Mutating an antibody Fv against a RidA family protein

The target is a RidA family protein from Pseudomonadota: MTIERIRVKTRSSPVLRHNDTVYLTGQIGEGATVTEQTKSCLARIDALLAEVGTDKRHLLQATIWLADMGDYDAVNEVWDAWVPEGCAPVRSCGEVSVLDPNSRVEIIIIAAMPAA

The starting Fv, with residues numbered sequentially along each chain: VH: DVQLQESGPSLVKPSQTLSLTCSVTGDSISRREWSWIRKFPGNRLEYMGYVDSRGTTYYNPSLKSRISITRDTSKNQYYLDLNSVTTEDTATYYCANTYLGYWGQGTLVTVSA VL: DIVLTQSPATLSVTPGNSVSLSCRASQSVENFLHWYQQKSHESPRLLIKFASRLFSGIPSRFSGSGSGTDFTLSINSVETEDFGMYFCQQRWSEPLTFGGGTKLEIK

This is the structural model for those sequences.
């Protein structure tokens, strides 16, 4: 049994692999709009998944935190465009009062490694 | 099912304010983003602007601050005001939620002396 | 603003034949391109989301393809109820913009 931690920081690991499961720390993105922030956030997720040898076809679970429920449709538009057909993870989306003041969305991903 | 219905005058004189109402049933307007879109003679469509769930607005820069979008959540209605109209503002006006594909039937507004 | 150029402006077709409509963007919109149908005296009807994803309730004879700047709407075996205007819309950046439309008419 091996836990691999990538770029460990004092308080957290951005990426952690345990066996065939990959855990990403919550990701936020840059942008003036929640649409731009979501695009940026998902691009960062793509990069982190690729770094460990997996991709968005192997999502297991997504948790989406919103600063305001009114952003649900805009975030879903970007999410729906990003998720490959037939590869949607289990998903929870909710409102969170403790997001960074400039962040309207945060996405937390658990993914699988591709089969060997 | 969500339904949208535009209402307001069909004729407006130049230099006046064009005012339209969108009545929404089947959903609360306070929970979503709602927009106005117009179709000119000759079939050109223009996205005019929106009001979001927080009451914050976006306006297409092409309307040069002539536009105002407001809402009344107690009546489940939102509104378009377009100031200082000219004959070039003659169009069919639609209220919509374009994320979900909901459109009103449209209302033709003619700007004529 | 992102300009969408649709071609041809008018397309005449005999029912039963297949057609393709073009939409070209002035800069990349990735797959953030939707297709609408609008018949006379009706509101726009969403057909295709994200370049290629069929919207709920839309017949499978409609399909979309493309990404970036070049997009195509295809109608396999056109039916009489398909005649009308077709518009593309980009949703990549504000202001959201529409193409000038293609009129599909009976030959």

Every structure here is predicted, and every effect comes from a computed score of the modelled interface, so nothing has been measured.

1. Problem: The starting Fv is the current lead. What happens with VL R53→N, in CDR-L2? Solution: The design ranks worse. In the lead, VL R53 hydrogen-bonds to the target backbone at D80, near the end of a helix, and at V83, in the following loop. Asparagine can also donate hydrogen bonds, but it is neutral and much shorter, so it may fall short of these sites. The mutant cannot be docked with confidence, and the arginine stays.

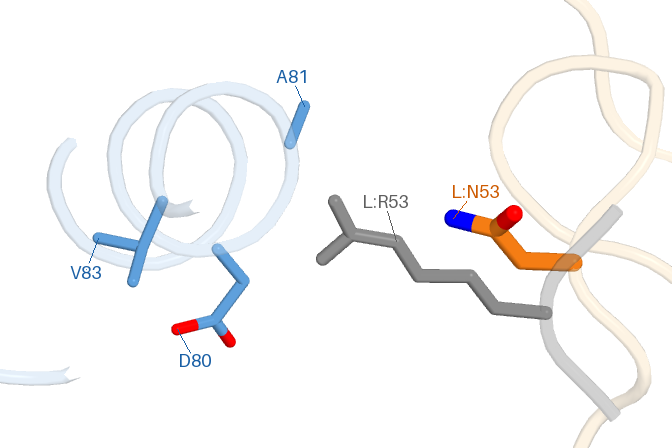
VL R53→N near target D80, A81 and V83, with the old side chain gray, the new one orange and target residues blue. Here and below, any dashes link polar atoms that lie close in one sampled model; only those that persist from model to model count as bonds in the text.

2. Problem: How does the lead respond to VH S53→E in CDR-H2 together with VL F32→V in CDR-L1? Solution: It is predicted to bind more weakly. VH S53 hydrogen-bonds to target D68 and rests against G70, while VL F32 covers target K39, V78 and A81. Glutamate would bring negative charge toward an aspartate, and valine would cover less surface than the ring. Either could matter, but the modelled pose is unreliable and the two effects cannot be separated. Neither mutation is kept.

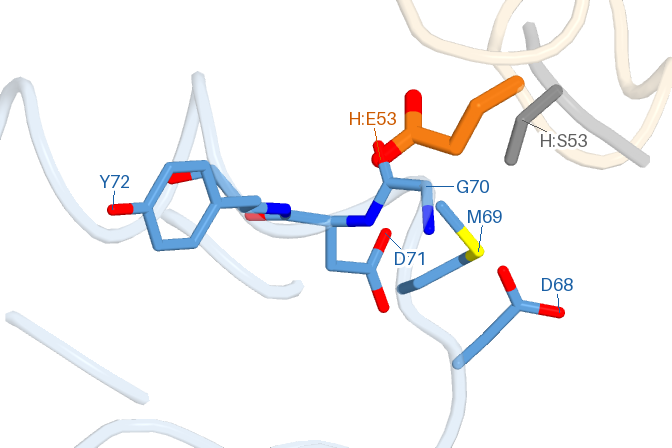
VH S53→E, laid onto the earlier design's pose, beside target D68, G70 and D71.

3. Problem: What follows from changing neighbors in CDR-H2, VH S53→P and VH R54→Y? Solution: This pair is inferior by the score. Proline lacks the hydroxyl that VH S53 offers target D68, and it restricts the loop's backbone. Tyrosine cannot reproduce the salt bridge from VH R54 to target D71, although it would remove a positive charge from the vicinity of target R104. With no dependable pose, the loss cannot be assigned to either mutation, and the lead is unchanged.

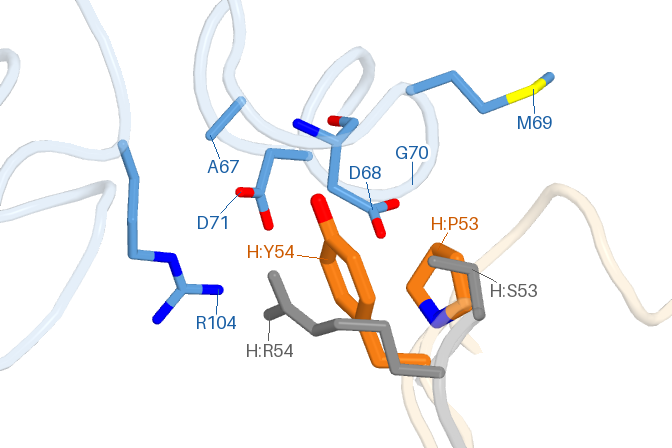
VH S53→P and VH R54→Y, laid onto the earlier design's pose, near target D68, G70, D71 and R104.

4. Problem: What does VH Y99→S do in CDR-H3? Solution: It is predicted to destabilize the complex. The tyrosine lies along a target helix, touching D73, A74 and E77. Serine retains a hydroxyl but has no ring to spread over that surface. The mutant's placement is uncertain, so lost packing is only the likely explanation. VH Y99 remains.

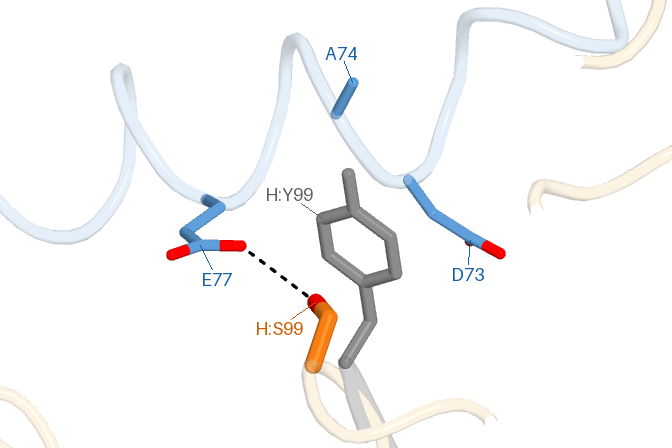
VH Y99→S opposite target D73, A74 and E77.

5. Problem: How does an exchange of aromatics in CDR-L3, VL W92→Y, fare? Solution: It ranks worse than the current lead. VL W92 lies against target K39 and also hydrogen-bonds to it through the antibody backbone. Tyrosine has the same backbone groups, which suggests that the broader tryptophan ring matters, perhaps as a bed for the lysine's long side chain. No trustworthy pose is available to confirm this, and the tryptophan stays.

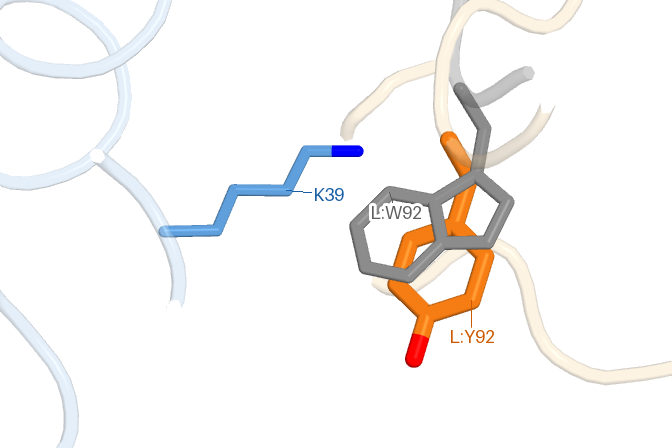
VL W92→Y next to target K39.

6. Problem: What is the effect of VL R53→S? Solution: Weaker binding is predicted. Like asparagine, serine is probably too short to replace the arginine's hydrogen bonds to the backbone of target D80 and V83, and again the model finds no convincing arrangement. In the starting Fv, both replacements come at a cost, so the lead stands.

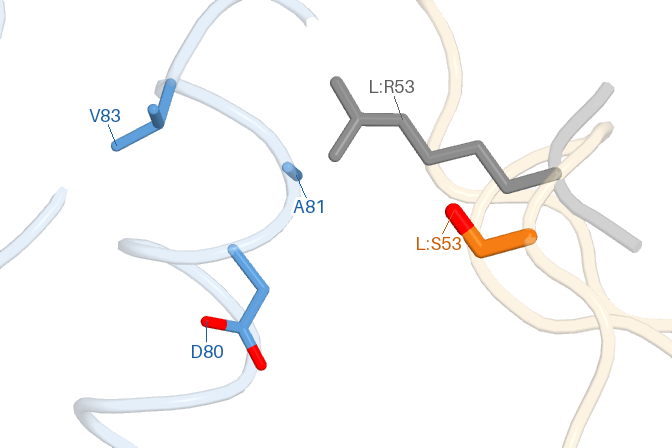
VL R53→S near target D80, A81 and V83.

7. Problem: What does VL F50→L, in CDR-L2, do to the complex? Solution: It is predicted to stabilize the complex greatly. The phenylalanine touches target E77, D80 and A81, whereas leucine keeps to D80 and A81. Nearby, VL H34 gains a hydrogen bond to target E77, and VL N31 now nestles against target A81. A smaller side chain that is still hydrophobic may let the light chain settle more closely onto the helix. This design becomes the current lead.

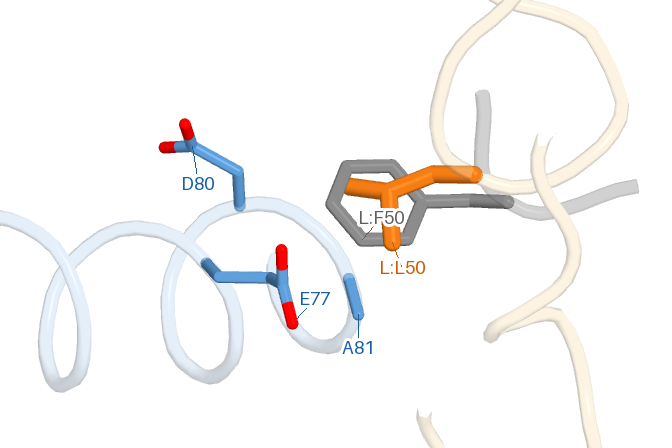
VL F50→L facing target E77, D80 and A81.

8. Problem: At the same position, how does VL L50→D compare? Solution: It is far inferior by the score. Aspartate has a branched shape resembling leucine's, but it would put a negative charge where leucine meets target D80 and A81, with E77 close by. Repulsion and lost nonpolar contact are plausible causes, though the pose is too uncertain to show them. Leucine is retained.

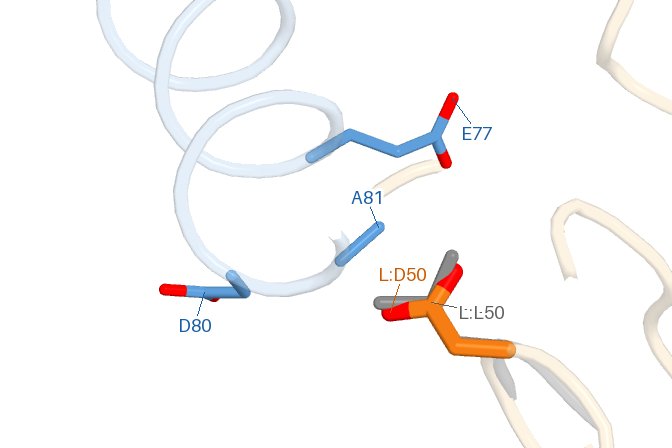
VL L50→D facing target E77, D80 and A81.

9. Problem: What comes of combining VH R54→S with VH N97→D, in CDR-H3? Solution: The design is predicted to bind much more weakly. In the current lead, VH R54 forms a salt bridge with target D68 while also lying against the like-charged R104, and VH N97 only grazes target D73. The pair removes a positive charge and adds a negative one opposite an acidic surface. That probably hurts, but the complex is not reliably modelled and neither mutation is tested alone. Both are dropped.

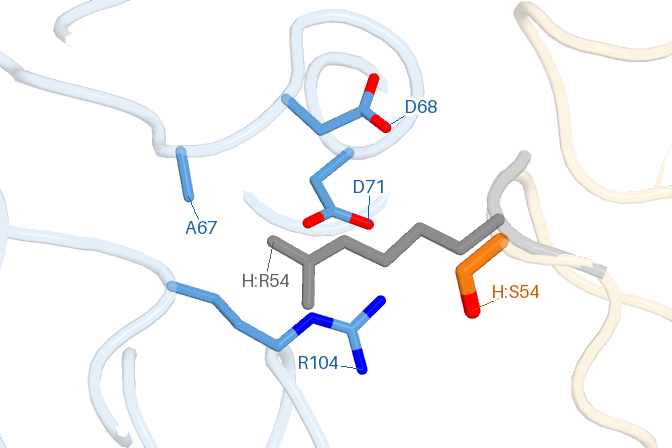
VH R54→S near target D68, D71 and R104.

10. Problem: With leucine now at VL 50, what does VL R53→S do? Solution: The ranking is about the same. Here the arginine touches target D80 and hydrogen-bonds to its backbone, while serine makes no lasting contact. The mutation that was costly in design 6 is now tolerated, perhaps because the improved fit around VL L50 makes this contact dispensable. As nothing is gained, the lead keeps its arginine.

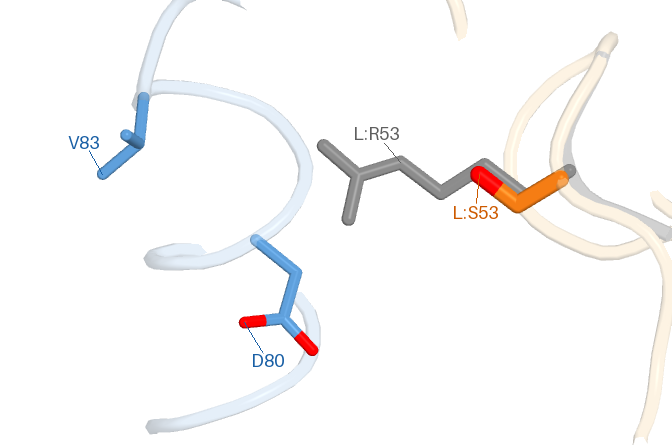
VL R53→S near target D80 and V83.

11. Problem: How do two CDR-L1 mutations, VL F32→Y and VL H34→N, perform together? Solution: Tighter binding is predicted. The ring at VL 32 still covers target K39 and A81, but it now touches E77 in place of V78. Meanwhile, asparagine at VL 34 gives up the histidine's hydrogen bond to target E77 and has no stable contact of its own. The tyrosine hydroxyl may suit these charged surroundings, or the smaller asparagine may make room. Neither can take sole credit, and both pass into the new lead.

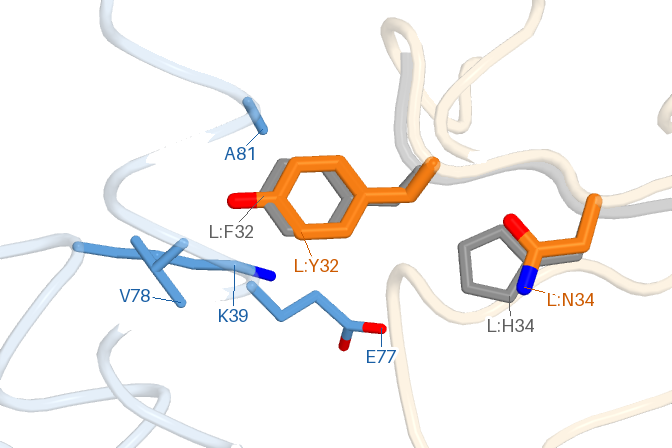
VL F32→Y and VL H34→N with target K39, E77, V78 and A81.

12. Problem: What is the result of VL Y32→E? Solution: The design ranks far worse. Glutamate might in principle pair with target K39, but the tyrosine it replaces also touches target E77 and A81. The mutation would therefore trade a broad ring for a charge beside another glutamate. Although the pose is unresolved, the result suggests that this site prefers an aromatic surface. VL Y32 stays.

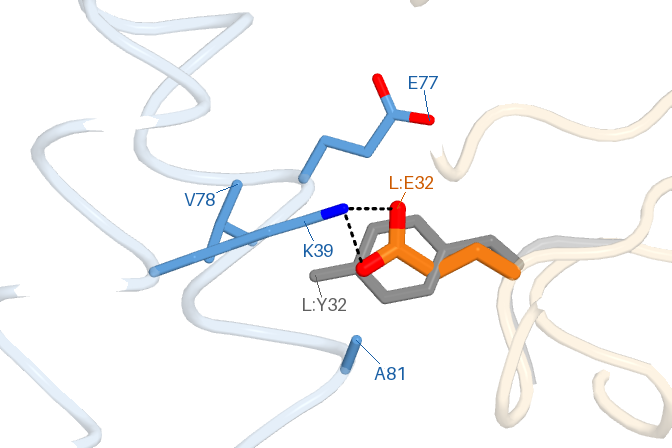
VL Y32→E among target K39, E77, V78 and A81.

13. Problem: What happens when CDR-H2 takes VH S53→R? Solution: The complex is predicted to be strongly destabilized. In this lead, the serine simply rests against target G70. Arginine preserves that contact and forms a salt bridge with target D68, but VH R54 loses its own bridge to D68, and VH L100 loses touch with target D73. The new bridge thus replaces an existing one, and the extra bulk may shift the heavy chain. The lead is unchanged.

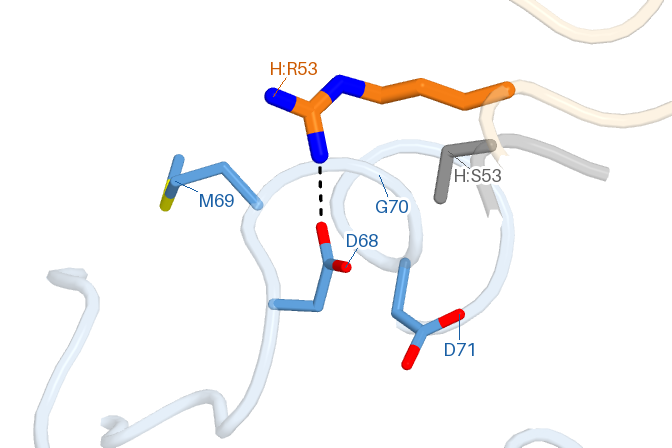
VH S53→R beside target D68, G70 and D71.

14. Problem: How does VL R91→Y, in CDR-L3, affect the design? Solution: It is predicted to bind far more weakly. Tyrosine still touches target E77 but cannot form the arginine's salt bridge to it. VL K49 picks up a bridge to E77, yet VH R54 comes away from target D68 and VH L100 from target D73. The bridge from VL R91 appears to help position the whole Fv, a role the lysine does not seem to fill. The arginine is kept.

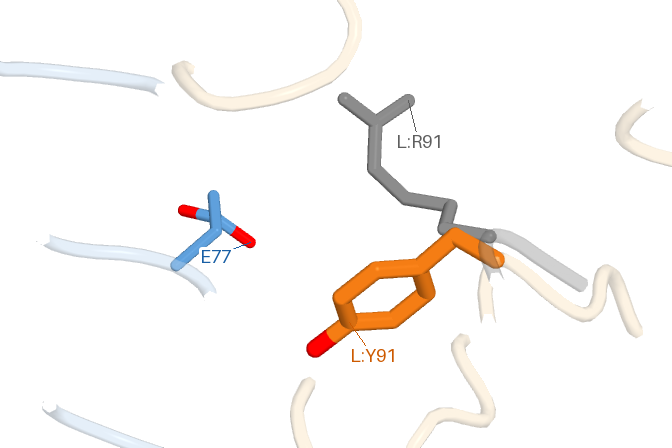
VL R91→Y opposite target E77.

15. Problem: What does VH E33→Y, in CDR-H1, bring? Solution: The design is superior by the score. The glutamate has no persistent contact with the target, whereas tyrosine hydrogen-bonds to target D71 and lies against D71 and A74. An idle position now engages the start of the helix, and removing a negative charge near this acidic patch may also help. This design takes over as the current lead.

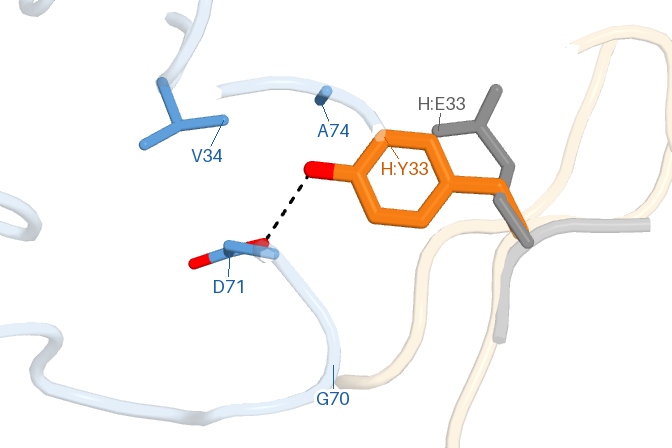
VH E33→Y near target V34, G70, D71 and A74.

16. Problem: With VH Y33, VL Y32 and VL N34 in place, how does VL R53→S fare? Solution: Predicted binding is essentially unchanged. As in design 10, the arginine's contact and backbone hydrogen bond with target D80 disappear, and serine forms nothing steady in their place. A hydrogen bond seen in a model need not contribute much to the ranking. The lead stays as it is.

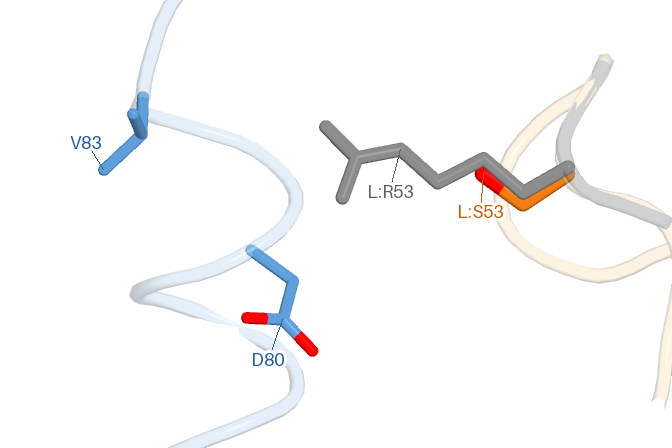
VL R53→S alongside target D80 and V83.

17. Problem: What is the effect of a hydrophobic residue in CDR-H2, VH S53→L? Solution: It ranks much worse. In the current lead, the serine hydrogen-bonds to target D68 and touches G70. Leucine spreads over target D68, G70 and D71 but cannot make that bond. Pressing a bulky nonpolar group against aspartates probably crowds the site and shields their charges from water, so wider contact is no benefit. Serine remains.

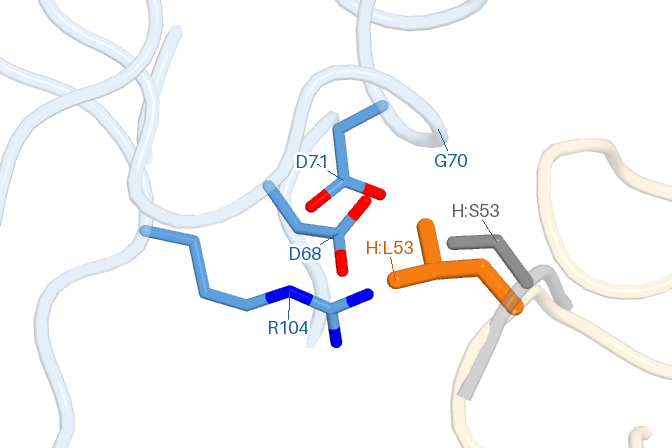
VH S53→L near target D68, G70, D71 and R104.

18. Problem: What does VH S53→E do on its own? Solution: It is inferior to the current lead by the score. Glutamate touches target D68 and G70 and reaches R104 for a salt bridge. However, it loses the serine's hydrogen bond and brings its charge close to target D68 and D71, which apparently outweighs the bridge. With positive, nonpolar and negative replacements all ranking worse, serine's small size seems to be a large part of its value, and it is kept.

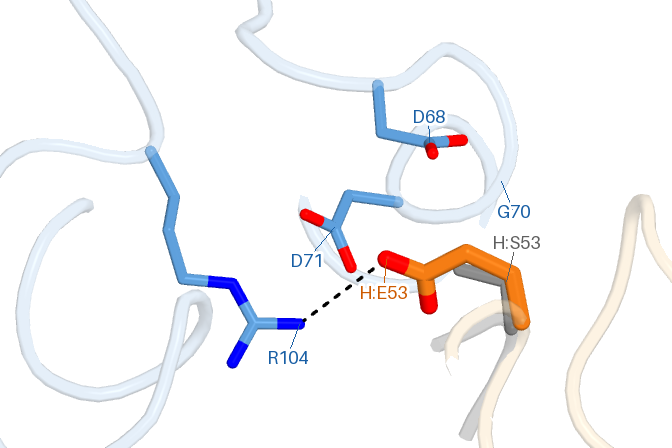
VH S53→E near target D68, G70, D71 and R104.

The best design overall is design 15, which carries VH E33→Y, VL F32→Y, VL H34→N and VL F50→L. It ranks far better than the starting Fv, and its interface is predicted with confidence.

Its sequence is: VH: DVQLQESGPSLVKPSQTLSLTCSVTGDSISRRYWSWIRKFPGNRLEYMGYVDSRGTTYYNPSLKSRISITRDTSKNQYYLDLNSVTTEDTATYYCANTYLGYWGQGTLVTVSA VL: DIVLTQSPATLSVTPGNSVSLSCRASQSVENYLNWYQQKSHESPRLLIKLASRLFSGIPSRFSGSGSGTDFTLSINSVETEDFGMYFCQQRWSEPLTFGGGTKLEIK

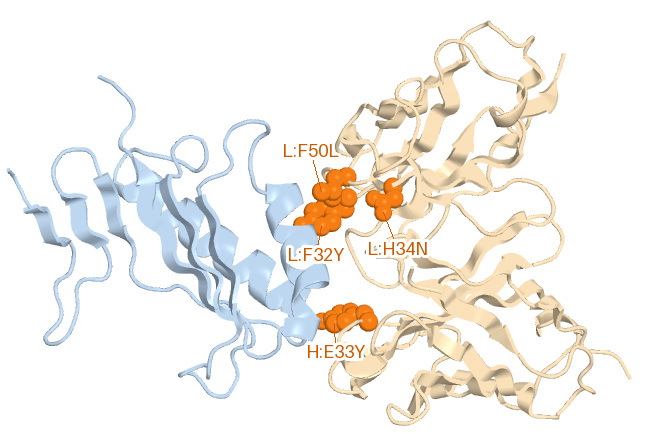
The whole final complex, with the target pale blue, the Fv pale orange and side chains that differ from the start as orange spheres.

What does this target want from a binder? The predictions favor covering its acidic helix from G70 to A81, along with D68 in the preceding loop and K39 on another helix, using aromatic surfaces and well-placed positive charges. On the heavy chain, they favor tyrosine at VH 33 for target D71 and A74, tyrosine at VH 99 along D73, A74 and E77, and a small serine at VH 53 beside D68 and G70. VH R32 forms a salt bridge with target D73, while VH L100 touches D73 and VH Y58 touches T33, though these positions are untested. The role of VH R54 is unsettled, since it is only mutated in pairs and has no salt bridge in the final model.

On the light chain, the predictions favor arginine at VL 91 to pair with target E77, tryptophan at VL 92 against K39, and a ring at VL 32 over K39 and A81, with tyrosine there accompanied by VL N34. VL 50 does best with a moderately sized hydrophobic residue, leucine, against target D80 and A81, next to the hydrogen bond from VL N31 to the A81 backbone. VL R53 matters in the starting Fv but can give way to serine in the later leads. The predictions disfavor acidic residues at VL 32, VL 50 and VH 53, bulk at VH 53, smaller side chains at VH 99 and VL 92, and new contacts that come at the expense of established ones.